User: My target is a putative transcriptional regulator from Bacillota: MEEFKLFDAEYKFLDIIWGLEPINSTELTKVCRDKLGWKKPTTYTMLRKLSERGLLKNENATVTTIVKREQVQKYESEVLLEKSFDNSLPAFLATFLKDRKLSRQEAEEMKKMIEEATK

My starting design is an 89-residue minibinder: MNLANLDDESPEGRRYQAEWNLFMDKFRALISGASSFNGSPLKSYSDDQLKEFLRLLDKWIDVAYKGDDDAKQRRLADQIIAAFAKMQS

The two are predicted to dock like this:
Amino acid sequence: MEEFKLFDAEYKFLDIIWGLEPINSTELTKVCRDKLGWKKPTTYTMLRKLSERGLLKNENATVTTIVKREQVQKYESEVLLEKSFDNSLPAFLATFLKDRKLSRQEAEEMKKMIEEATK
Amino acid sequence: MNLANLDDESPEGRRYQAEWNLFMDKFRALISGASSFNGSPLKSYSDDQLKEFLRLLDKWIDVAYKGDDDAKQRRLADQIIAAFAKMQS
């Protein structure tokens, strides 16, 4: 499940587009120059690369994303949590929750899961 | 409706909610005995192990919700880790 895996430069590029889409590809090269220091060929190479991966469209010089910010952020959170945990109950709890305070809603949700599991 | 969600429109708030949702989904898969989650294998546990884990977790939730005893919260988490580290046979 690596279709949303992004290197840092790729994420920064998409982050610009998510804030501006739909955007003309020539205009995008100017924004990437100003924000990332990219030369125009670098921007067009990245557009082609991510388009081939199905993450964005560049049609008639108009750039729009297929994959949205929320999807990528969820994927990155999932990868981080899996790499930080052993996929075991005690490691997951101790690492993920050790300093976390629970809201009322969160505590109720967890209590409900315990109740269902211990019928 | 939950009006508190208006303050969670930031990228940080959305990341927190996504992490919480993922935690709950994986936790449910683990306590139900699922063999995998998102294509990754999960550890399996006996019924007795799960019962003890859930008993300790219930106590941990009460301390984590109350939020007034960080040392107790950490001790309970450590008890869960130690209990399961010793049950590996």
């Amino acid at each position: 499940m690596e279709e949303f895996k992004l290197f840092d430069a790729e994420y920064k590029f998409l982050d610009i587009i998510w804030g501006l889409e739909p955007i003309n590809s020539t205009e995008l090269t100017k924004v990437c120059r100003d924000k990332l220091g990219w030369k125009k060929p670098t921007t067009y190479t990245m557009l082609r690369k991510l388009s081939e991966r199905g993450l964005l469209k560049n049609e008639n010089a108009t750039v729009t994303t297929i994959v949205k910010r929320e999807q990528v952020q969820k994927y990155e959170s999932e990868v981080l949590l899996e790499k930080s945990f052993d996929n075991s109950l005690p490691a997951f709890l101790a690492t993920f929750l050790k300093d976390r305070k629970l809201s009322r809603q969160e505590a109720e949700e967890m209590k409900k899961m315990i109740e269902e599991a211990t019928k | 409706m939950n009006l508190a969600n208006l303050d969670d429109e930031s990228p940080e708030g959305r990341r927190y909610q996504a992490e919480w949702n993922l935690f709950m989904d994986k936790f449910r898969a683990l306590i139900s005995g699922a063999s995998s989650f998102n294509g990754s294998p999960l550890k399996s546990y006996s019924d007795d192990q799960l019962k003890e884990f859930l008993r300790l977790l219930d106590k941990w939730i009460d301390v984590a919700y109350k939020g007034d005893d960080d040392a107790k919260q950490r001790r309970l988490a450590d008890q869960i880790i130690a209990a399961f580290a010793k049950m590996q046979s």

Where do they meet?

Expert: The binder's three helices cover a hydrophobic patch that includes target Phe92, Phe96, Leu97, Met110 and Ile114. They also engage the target loop from Asp99 to Ser103, which offers backbone hydrogen bonds and the side chain of Leu102. All structures and binding effects here, however plausible, are computed rather than measured.

User: Binder Asp62 forms a salt bridge with target Lys111, and binder Ala64 touches target Leu102, their backbones hydrogen-bonded. Does p.Asp62Gln + p.Ala64Phe leave binding intact?

Expert: No, it impairs predicted binding, so the start remains the parent sequence. No reliable pose emerges. Phenylalanine may crowd the paired backbones, and glutamine cannot form the salt bridge, so either could be responsible.

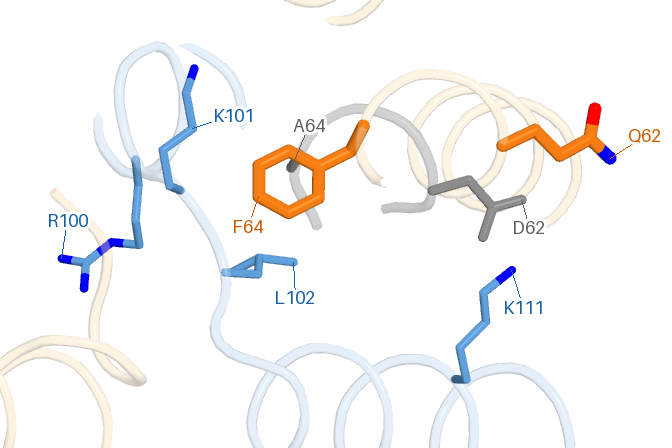
The p.Asp62Gln + p.Ala64Phe mutant is laid onto the earlier pose, with old side chains gray, new ones orange, and target Arg100, Lys101, Leu102 and Lys111 blue. Throughout, dashed lines are the polar contacts of just the one model drawn; a bond that most other predictions lack is treated as absent in the text.

User: Phe27, in the binder's first helix, touches target Met113. Is this binder improved by p.Phe27Leu?

Expert: It appears so in the predictions, and this mutant becomes the parent sequence. Leucine also touches target Met113. A smaller hydrophobic group may fit more easily, though the contacts don't explain the gain.

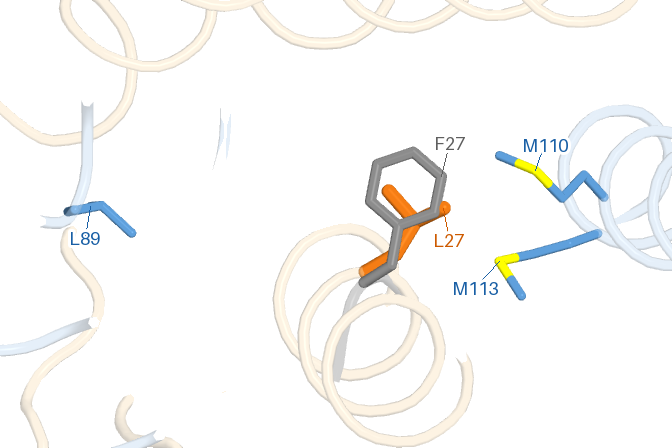
The p.Phe27Leu mutation is shown with target Leu89, Met110 and Met113.

User: Binder Ile61, in helix 2, contacts target Leu102, Ala107, Met110 and Lys111. Binder Gln73, in helix 3, hydrogen-bonds to target Lys101 and the backbone of Leu97 and Arg100. Would ordering p.Ile61Val + p.Gln73Asp give me a better binder?

Expert: No, a far worse one is predicted. The pose shifts, and valine keeps the same neighbours while aspartate makes no lasting contact. The lost hydrogen bonds are a likely cost, though neither mutation is isolated.

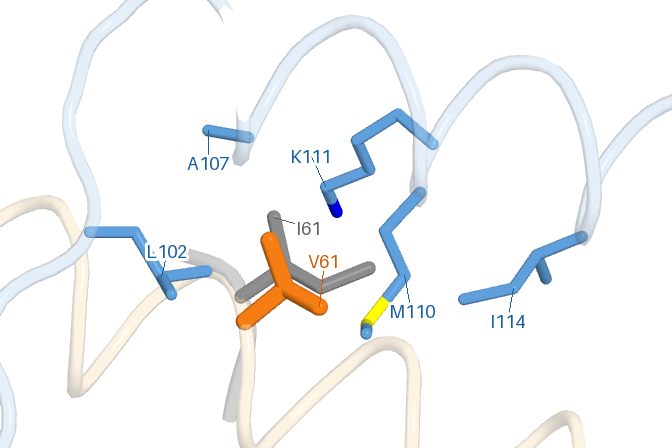
The p.Ile61Val mutation appears among target Leu102, Ala107, Met110 and Lys111, with the old binder laid onto the new pose.

User: Binder loop residues Glu9 and Ser40 have no consistent target partners. Is binding better after p.Glu9Thr + p.Ser40Ile, or not?

Expert: Better, as modelled, and both join the parent sequence. Threonine touches target Tyr11 and Asp15 and hydrogen-bonds to Lys12, while isoleucine meets target Asn87 and Leu89. Either or both may help by widening the interface.

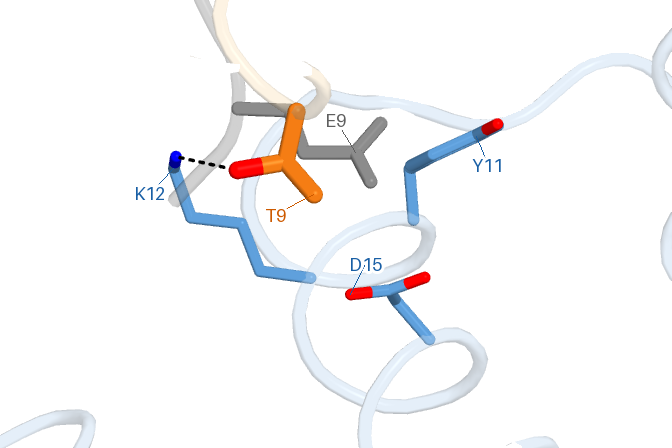
The p.Glu9Thr mutation appears beside target Tyr11, Lys12 and Asp15, with the old binder laid onto the new pose.

User: Binder Tyr65 lies against target Leu102, Ser103, Arg104 and Ala107, and binder Asp78 pairs with target Lys98. Is p.Tyr65Glu + p.Asp78Tyr stronger or weaker than the parent sequence?

Expert: Far weaker by prediction, with no dependable pose. Giving up both an aromatic surface and a salt bridge could explain that.

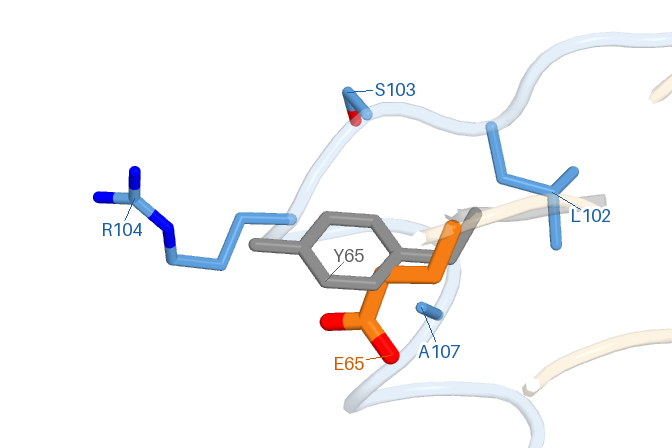
The p.Tyr65Glu mutation is shown with target Leu102, Ser103, Arg104 and Ala107.

User: Binder Phe23, in helix 1, nestles among target Phe92, Leu93, Phe96, Leu97 and Met110, while binder Arg74 touches target Lys98. Does p.Phe23Met + p.Arg74Tyr leave binding intact?

Expert: No, computed binding suffers. Tyrosine keeps target Lys98, but methionine loses target Leu97 and Met110, suggesting that it fills this hollow less completely than the ring.

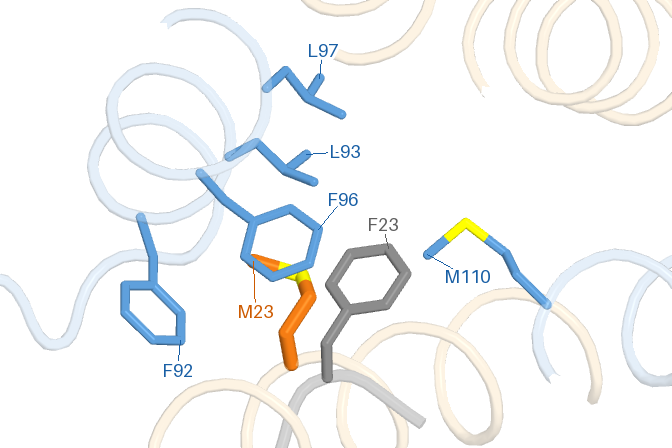
Target Phe92, Leu93, Phe96, Leu97 and Met110 are drawn around p.Phe23Met.

User: Binder Trp60, in helix 2, contacts target Phe96, Leu97, Leu102 and Met110 and hydrogen-bonds to the Leu97 backbone. Neighbouring binder Ile61 also meets target Leu102 and Met110. Is the binder improved by p.Trp60Met + p.Ile61Tyr?

Expert: It appears not; predicted binding worsens greatly. In a shifted pose, methionine touches target Leu93, Leu97 and Met110 without the hydrogen bond, and tyrosine meets target Ala107, Glu108 and Lys111. Neither holds target Leu102, which probably loosens the grip on the loop.

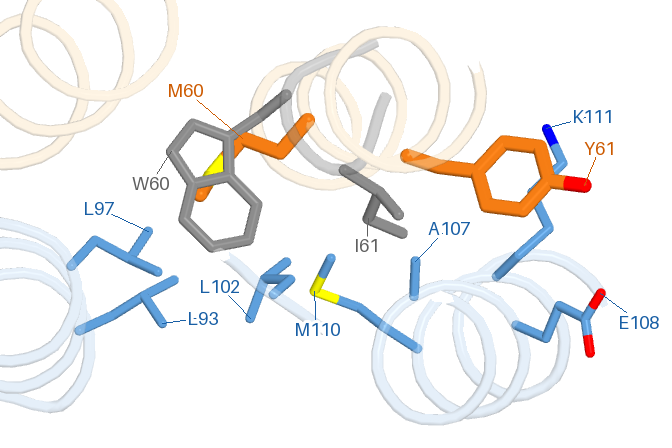
The p.Trp60Met + p.Ile61Tyr pair is shown with target Leu93, Leu97, Leu102, Ala107, Glu108, Met110 and Lys111.

User: Binder Trp20 touches target Phe96, Arg100, Leu102, Glu106, Glu109 and Met110, sharing its hydrophobic partners with binder Trp60. Would ordering p.Trp20Tyr + p.Trp60Ile give me a better binder?

Expert: No, a much worse one is expected, and it cannot be placed with confidence. Shrinking both tryptophans plausibly leaves the centre of the interface underfilled.

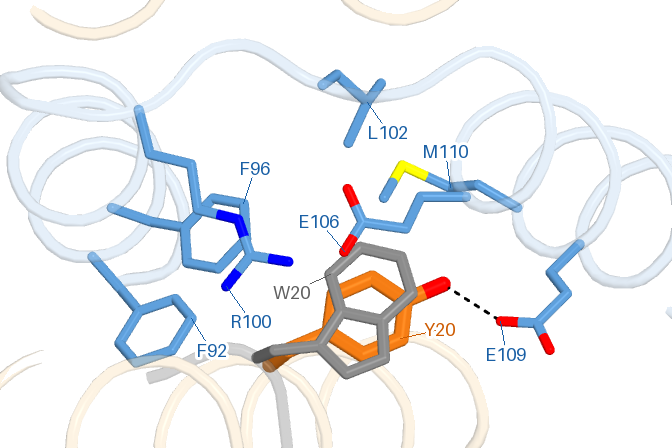
The p.Trp20Tyr mutation is shown near target Phe96, Arg100, Leu102 and Met110.

User: Binder Phe23 spans the hollow between target Phe92 and Met110, and binder Tyr65 covers target Leu102 to Arg104, plus Ala107. Is binding better after p.Phe23Ile + p.Tyr65Gln, or not?

Expert: It's worse in the predictions. Isoleucine misses target Leu97 and Met110, and glutamine retains only target Arg104 and Ala107. Both seem to cover less than the rings they replace.

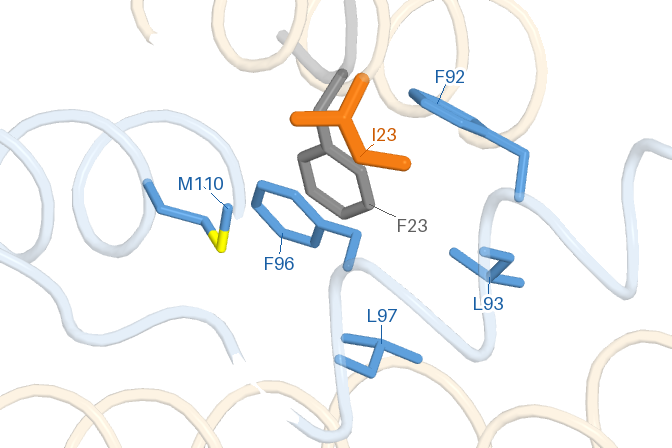
Target Phe92, Leu93, Phe96, Leu97 and Met110 are drawn around p.Phe23Ile.

User: Binder Ala64 adjoins target Leu102, and binder Ile80, in helix 3, touches target Leu97. Is p.Ala64Val + p.Ile80Phe stronger or weaker than the parent sequence?

Expert: Much weaker as computed, without a trustworthy pose. Both mutations add bulk where the chains already meet, so crowding is a reasonable guess.

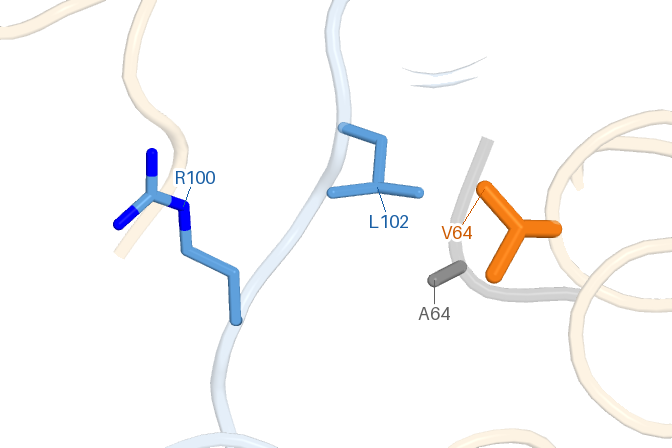
The p.Ala64Val mutation appears beside target Arg100 and Leu102, with the mutant laid onto the earlier pose.

User: Binder Gln73 hydrogen-bonds to the target backbone at Leu97 and Arg100. Does p.Gln73Glu leave binding intact?

Expert: No, it severely impairs predicted binding. Glutamate gains a salt bridge with target Lys101 but loses both backbone bonds. Glutamine's amide can donate hydrogen bonds to carbonyls and a carboxylate cannot, which would also fit the aspartate result.

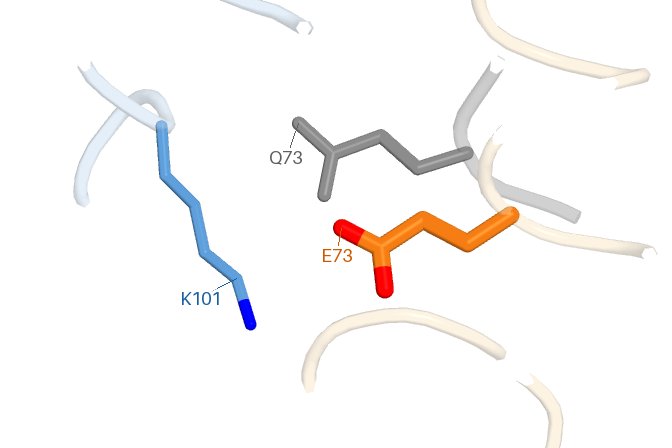
The p.Gln73Glu mutation appears beside target Lys101, with the old binder laid onto the new pose.

User: Binder Trp60 combines hydrophobic contacts with its bond to the target Leu97 backbone. Is the binder improved by p.Trp60Tyr alone?

Expert: It appears not; modelled binding falls sharply. Tyrosine still touches target Leu97 and Leu102 but loses Phe96, Met110 and the hydrogen bond. The site seems to need the indole's breadth and its well-placed NH.

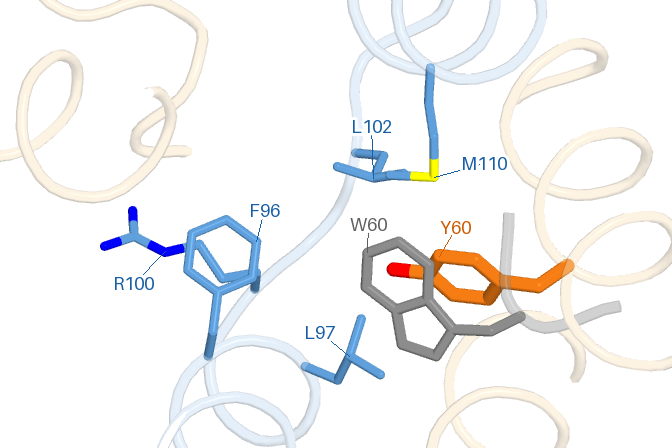
The p.Trp60Tyr mutation is shown with target Phe96, Leu97, Leu102 and Met110.

User: Binder Glu19, in helix 1, touches target Leu80 and Phe92 and forms a salt bridge with target Arg100. Would ordering p.Glu19Leu give me a better binder?

Expert: No, a worse one is predicted. Leucine contacts target Phe85 and Phe92, but that apparently fails to make up for the lost charge pair.

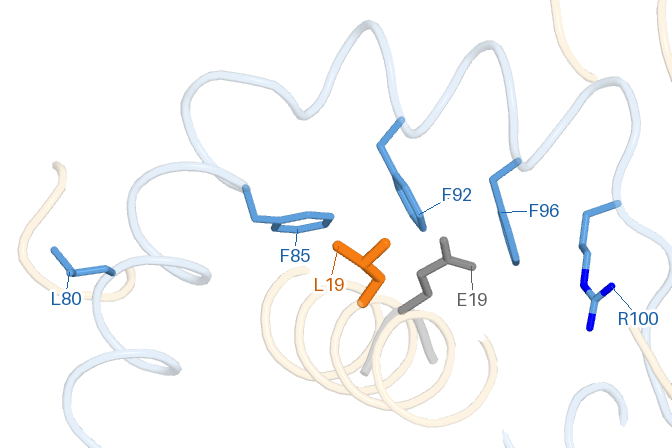
Target Leu80, Phe85, Phe92 and Arg100 are drawn around p.Glu19Leu.

User: Binder Phe23 has only nonpolar partners, target Phe92, Leu93, Phe96, Leu97 and Met110. Is binding better after p.Phe23Tyr, or not?

Expert: Not better; it's computed to be worse. Tyrosine keeps just target Phe92 and Phe96. Its hydroxyl is probably hard to accommodate in such an oily hollow.

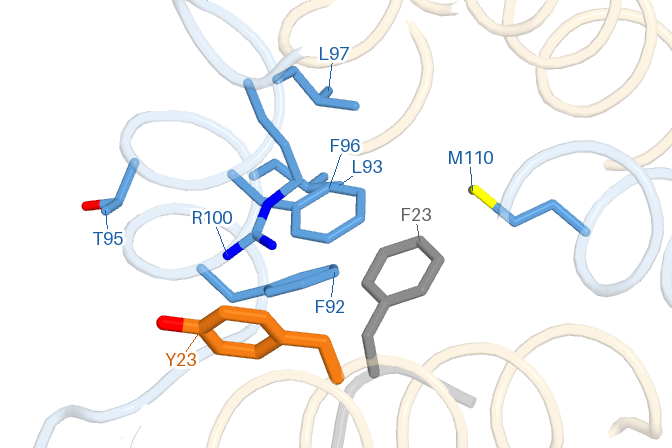
The p.Phe23Tyr mutation is shown with target Phe92, Leu93, Phe96, Leu97 and Met110.

User: Binder Phe84, in helix 3, rests against target Leu89, Pro90 and Leu93. Is p.Phe84Leu stronger or weaker than the parent sequence?

Expert: Weaker, by prediction. Leucine keeps target Pro90 and Leu93 but trades Leu89 for Ala94. The broader ring may cover this patch better.

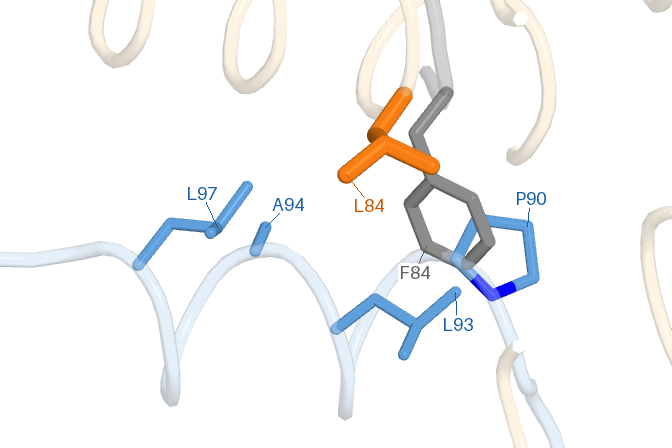
The p.Phe84Leu mutation appears near target Pro90, Leu93, Ala94 and Leu97, with the old binder laid onto the new pose.

User: Binder Asn21 only grazes target Gln73 and Ser77, while binder Ala64 pairs backbones with target Leu102. Does p.Asn21Pro + p.Ala64Met leave binding intact?

Expert: No, predicted binding is badly impaired, and no convincing pose remains. Proline may disrupt the binder's first helix, and methionine may be too large beside the target loop.

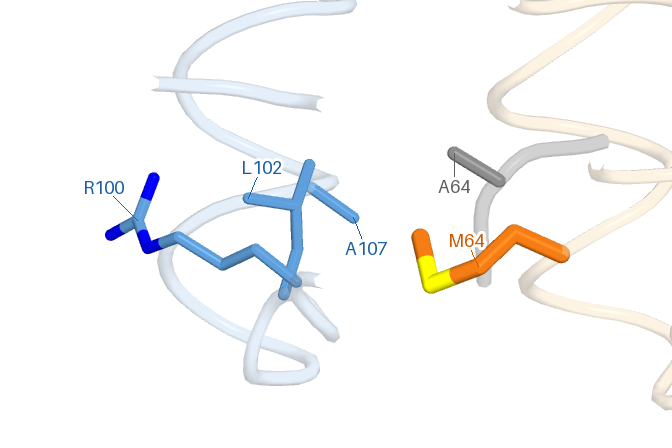
The p.Ala64Met mutation is shown with target Arg100, Leu102 and Ala107.

User: Binder Ile61 and Tyr65 both contact target Leu102 and Ala107, among other neighbours. Is the binder improved by p.Ile61Met + p.Tyr65Phe?

Expert: It appears not; computed binding is far worse. Methionine loses target Leu102 and Met110 and picks up Glu108, while phenylalanine keeps target Ser103, Arg104 and Ala107 but also loses Leu102. Even these conservative changes seem to spoil the fit around that leucine.

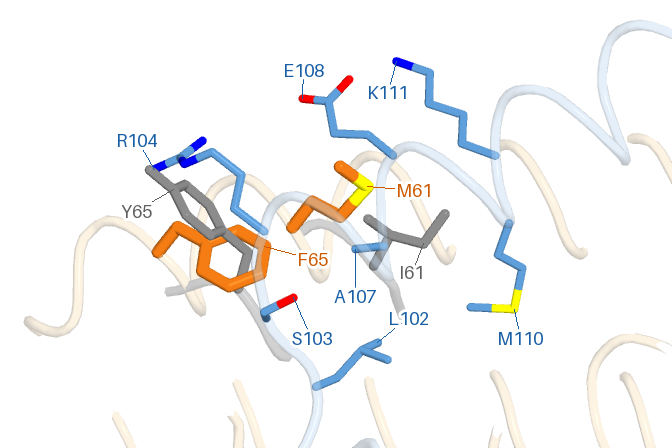
The p.Ile61Met + p.Tyr65Phe pair is shown with target Leu102, Arg104, Ala107, Glu108 and Met110.

User: Binder Met1 makes no lasting target contact, and binder Lys26, in helix 1, lies against target Leu89 and Leu93. Would ordering p.Met1Asn + p.Lys26Leu give me a better binder?

Expert: Yes, a far better one is predicted, and it becomes the parent sequence. Asparagine finds no steady partner either, and leucine keeps lysine's neighbours. Removing a charge from beside two target leucines is the likelier explanation, although neither mutation is assessed alone.

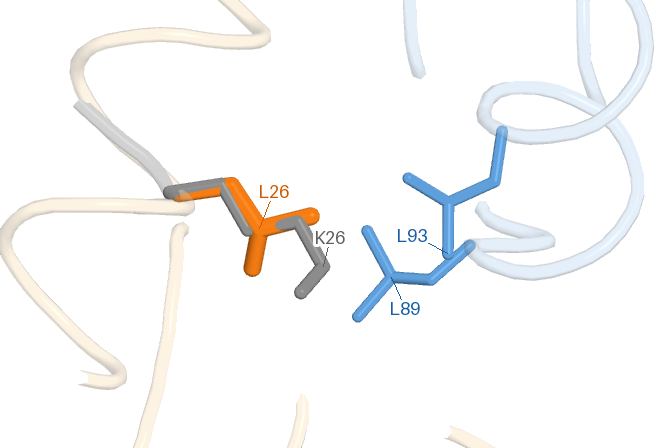
The p.Lys26Leu mutation is shown with target Leu89 and Leu93.

User: Which design is best overall?

Expert: The mutant carrying p.Met1Asn + p.Glu9Thr + p.Lys26Leu + p.Phe27Leu + p.Ser40Ile is predicted to bind far better than the start, with a confidently modelled interface. Its sequence is: NNLANLDDTSPEGRRYQAEWNLFMDLLRALISGASSFNGIPLKSYSDDQLKEFLRLLDKWIDVAYKGDDDAKQRRLADQIIAAFAKMQS

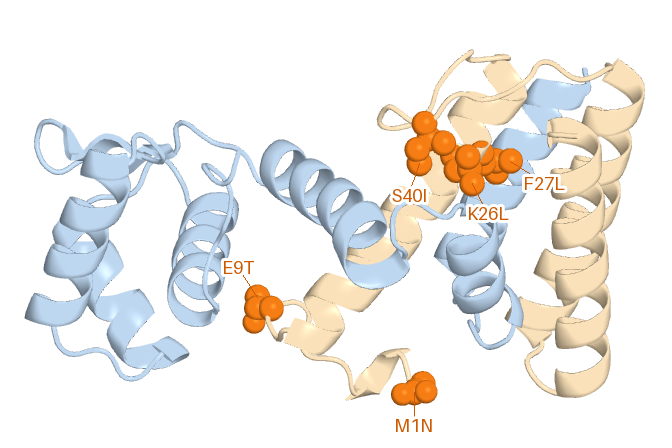
The final complex shows the target in pale blue and the binder in pale orange, with side chains that differ from the start as orange spheres.

User: What does this target want from a binder?

Expert: The predictions favor close hydrophobic packing around target Phe96, Leu97, Leu102 and Met110, supported by hydrogen bonds to the target backbone. Single mutations give the clearest evidence: on the binder, they favor Trp60 and Gln73 as hydrogen-bond donors, nonpolar rings at Phe23 and Phe84, acidic Glu19, and leucine over phenylalanine at position 27.

Paired mutations argue less firmly for keeping the binder's large aromatic Trp20 and Tyr65, branched Ile61 and small Ala64. They also favor hydrophobic Leu26 and Ile40 on the binder against target Leu89, and binder Thr9 near target Lys12.

The changes to avoid in the binder, on these predictions, are an acid at position 73, extra bulk at 64, a smaller residue at 60 and probably proline within helix 1. Chemical similarity offers little protection at the centre of this interface, where even close substitutes weaken modelled binding.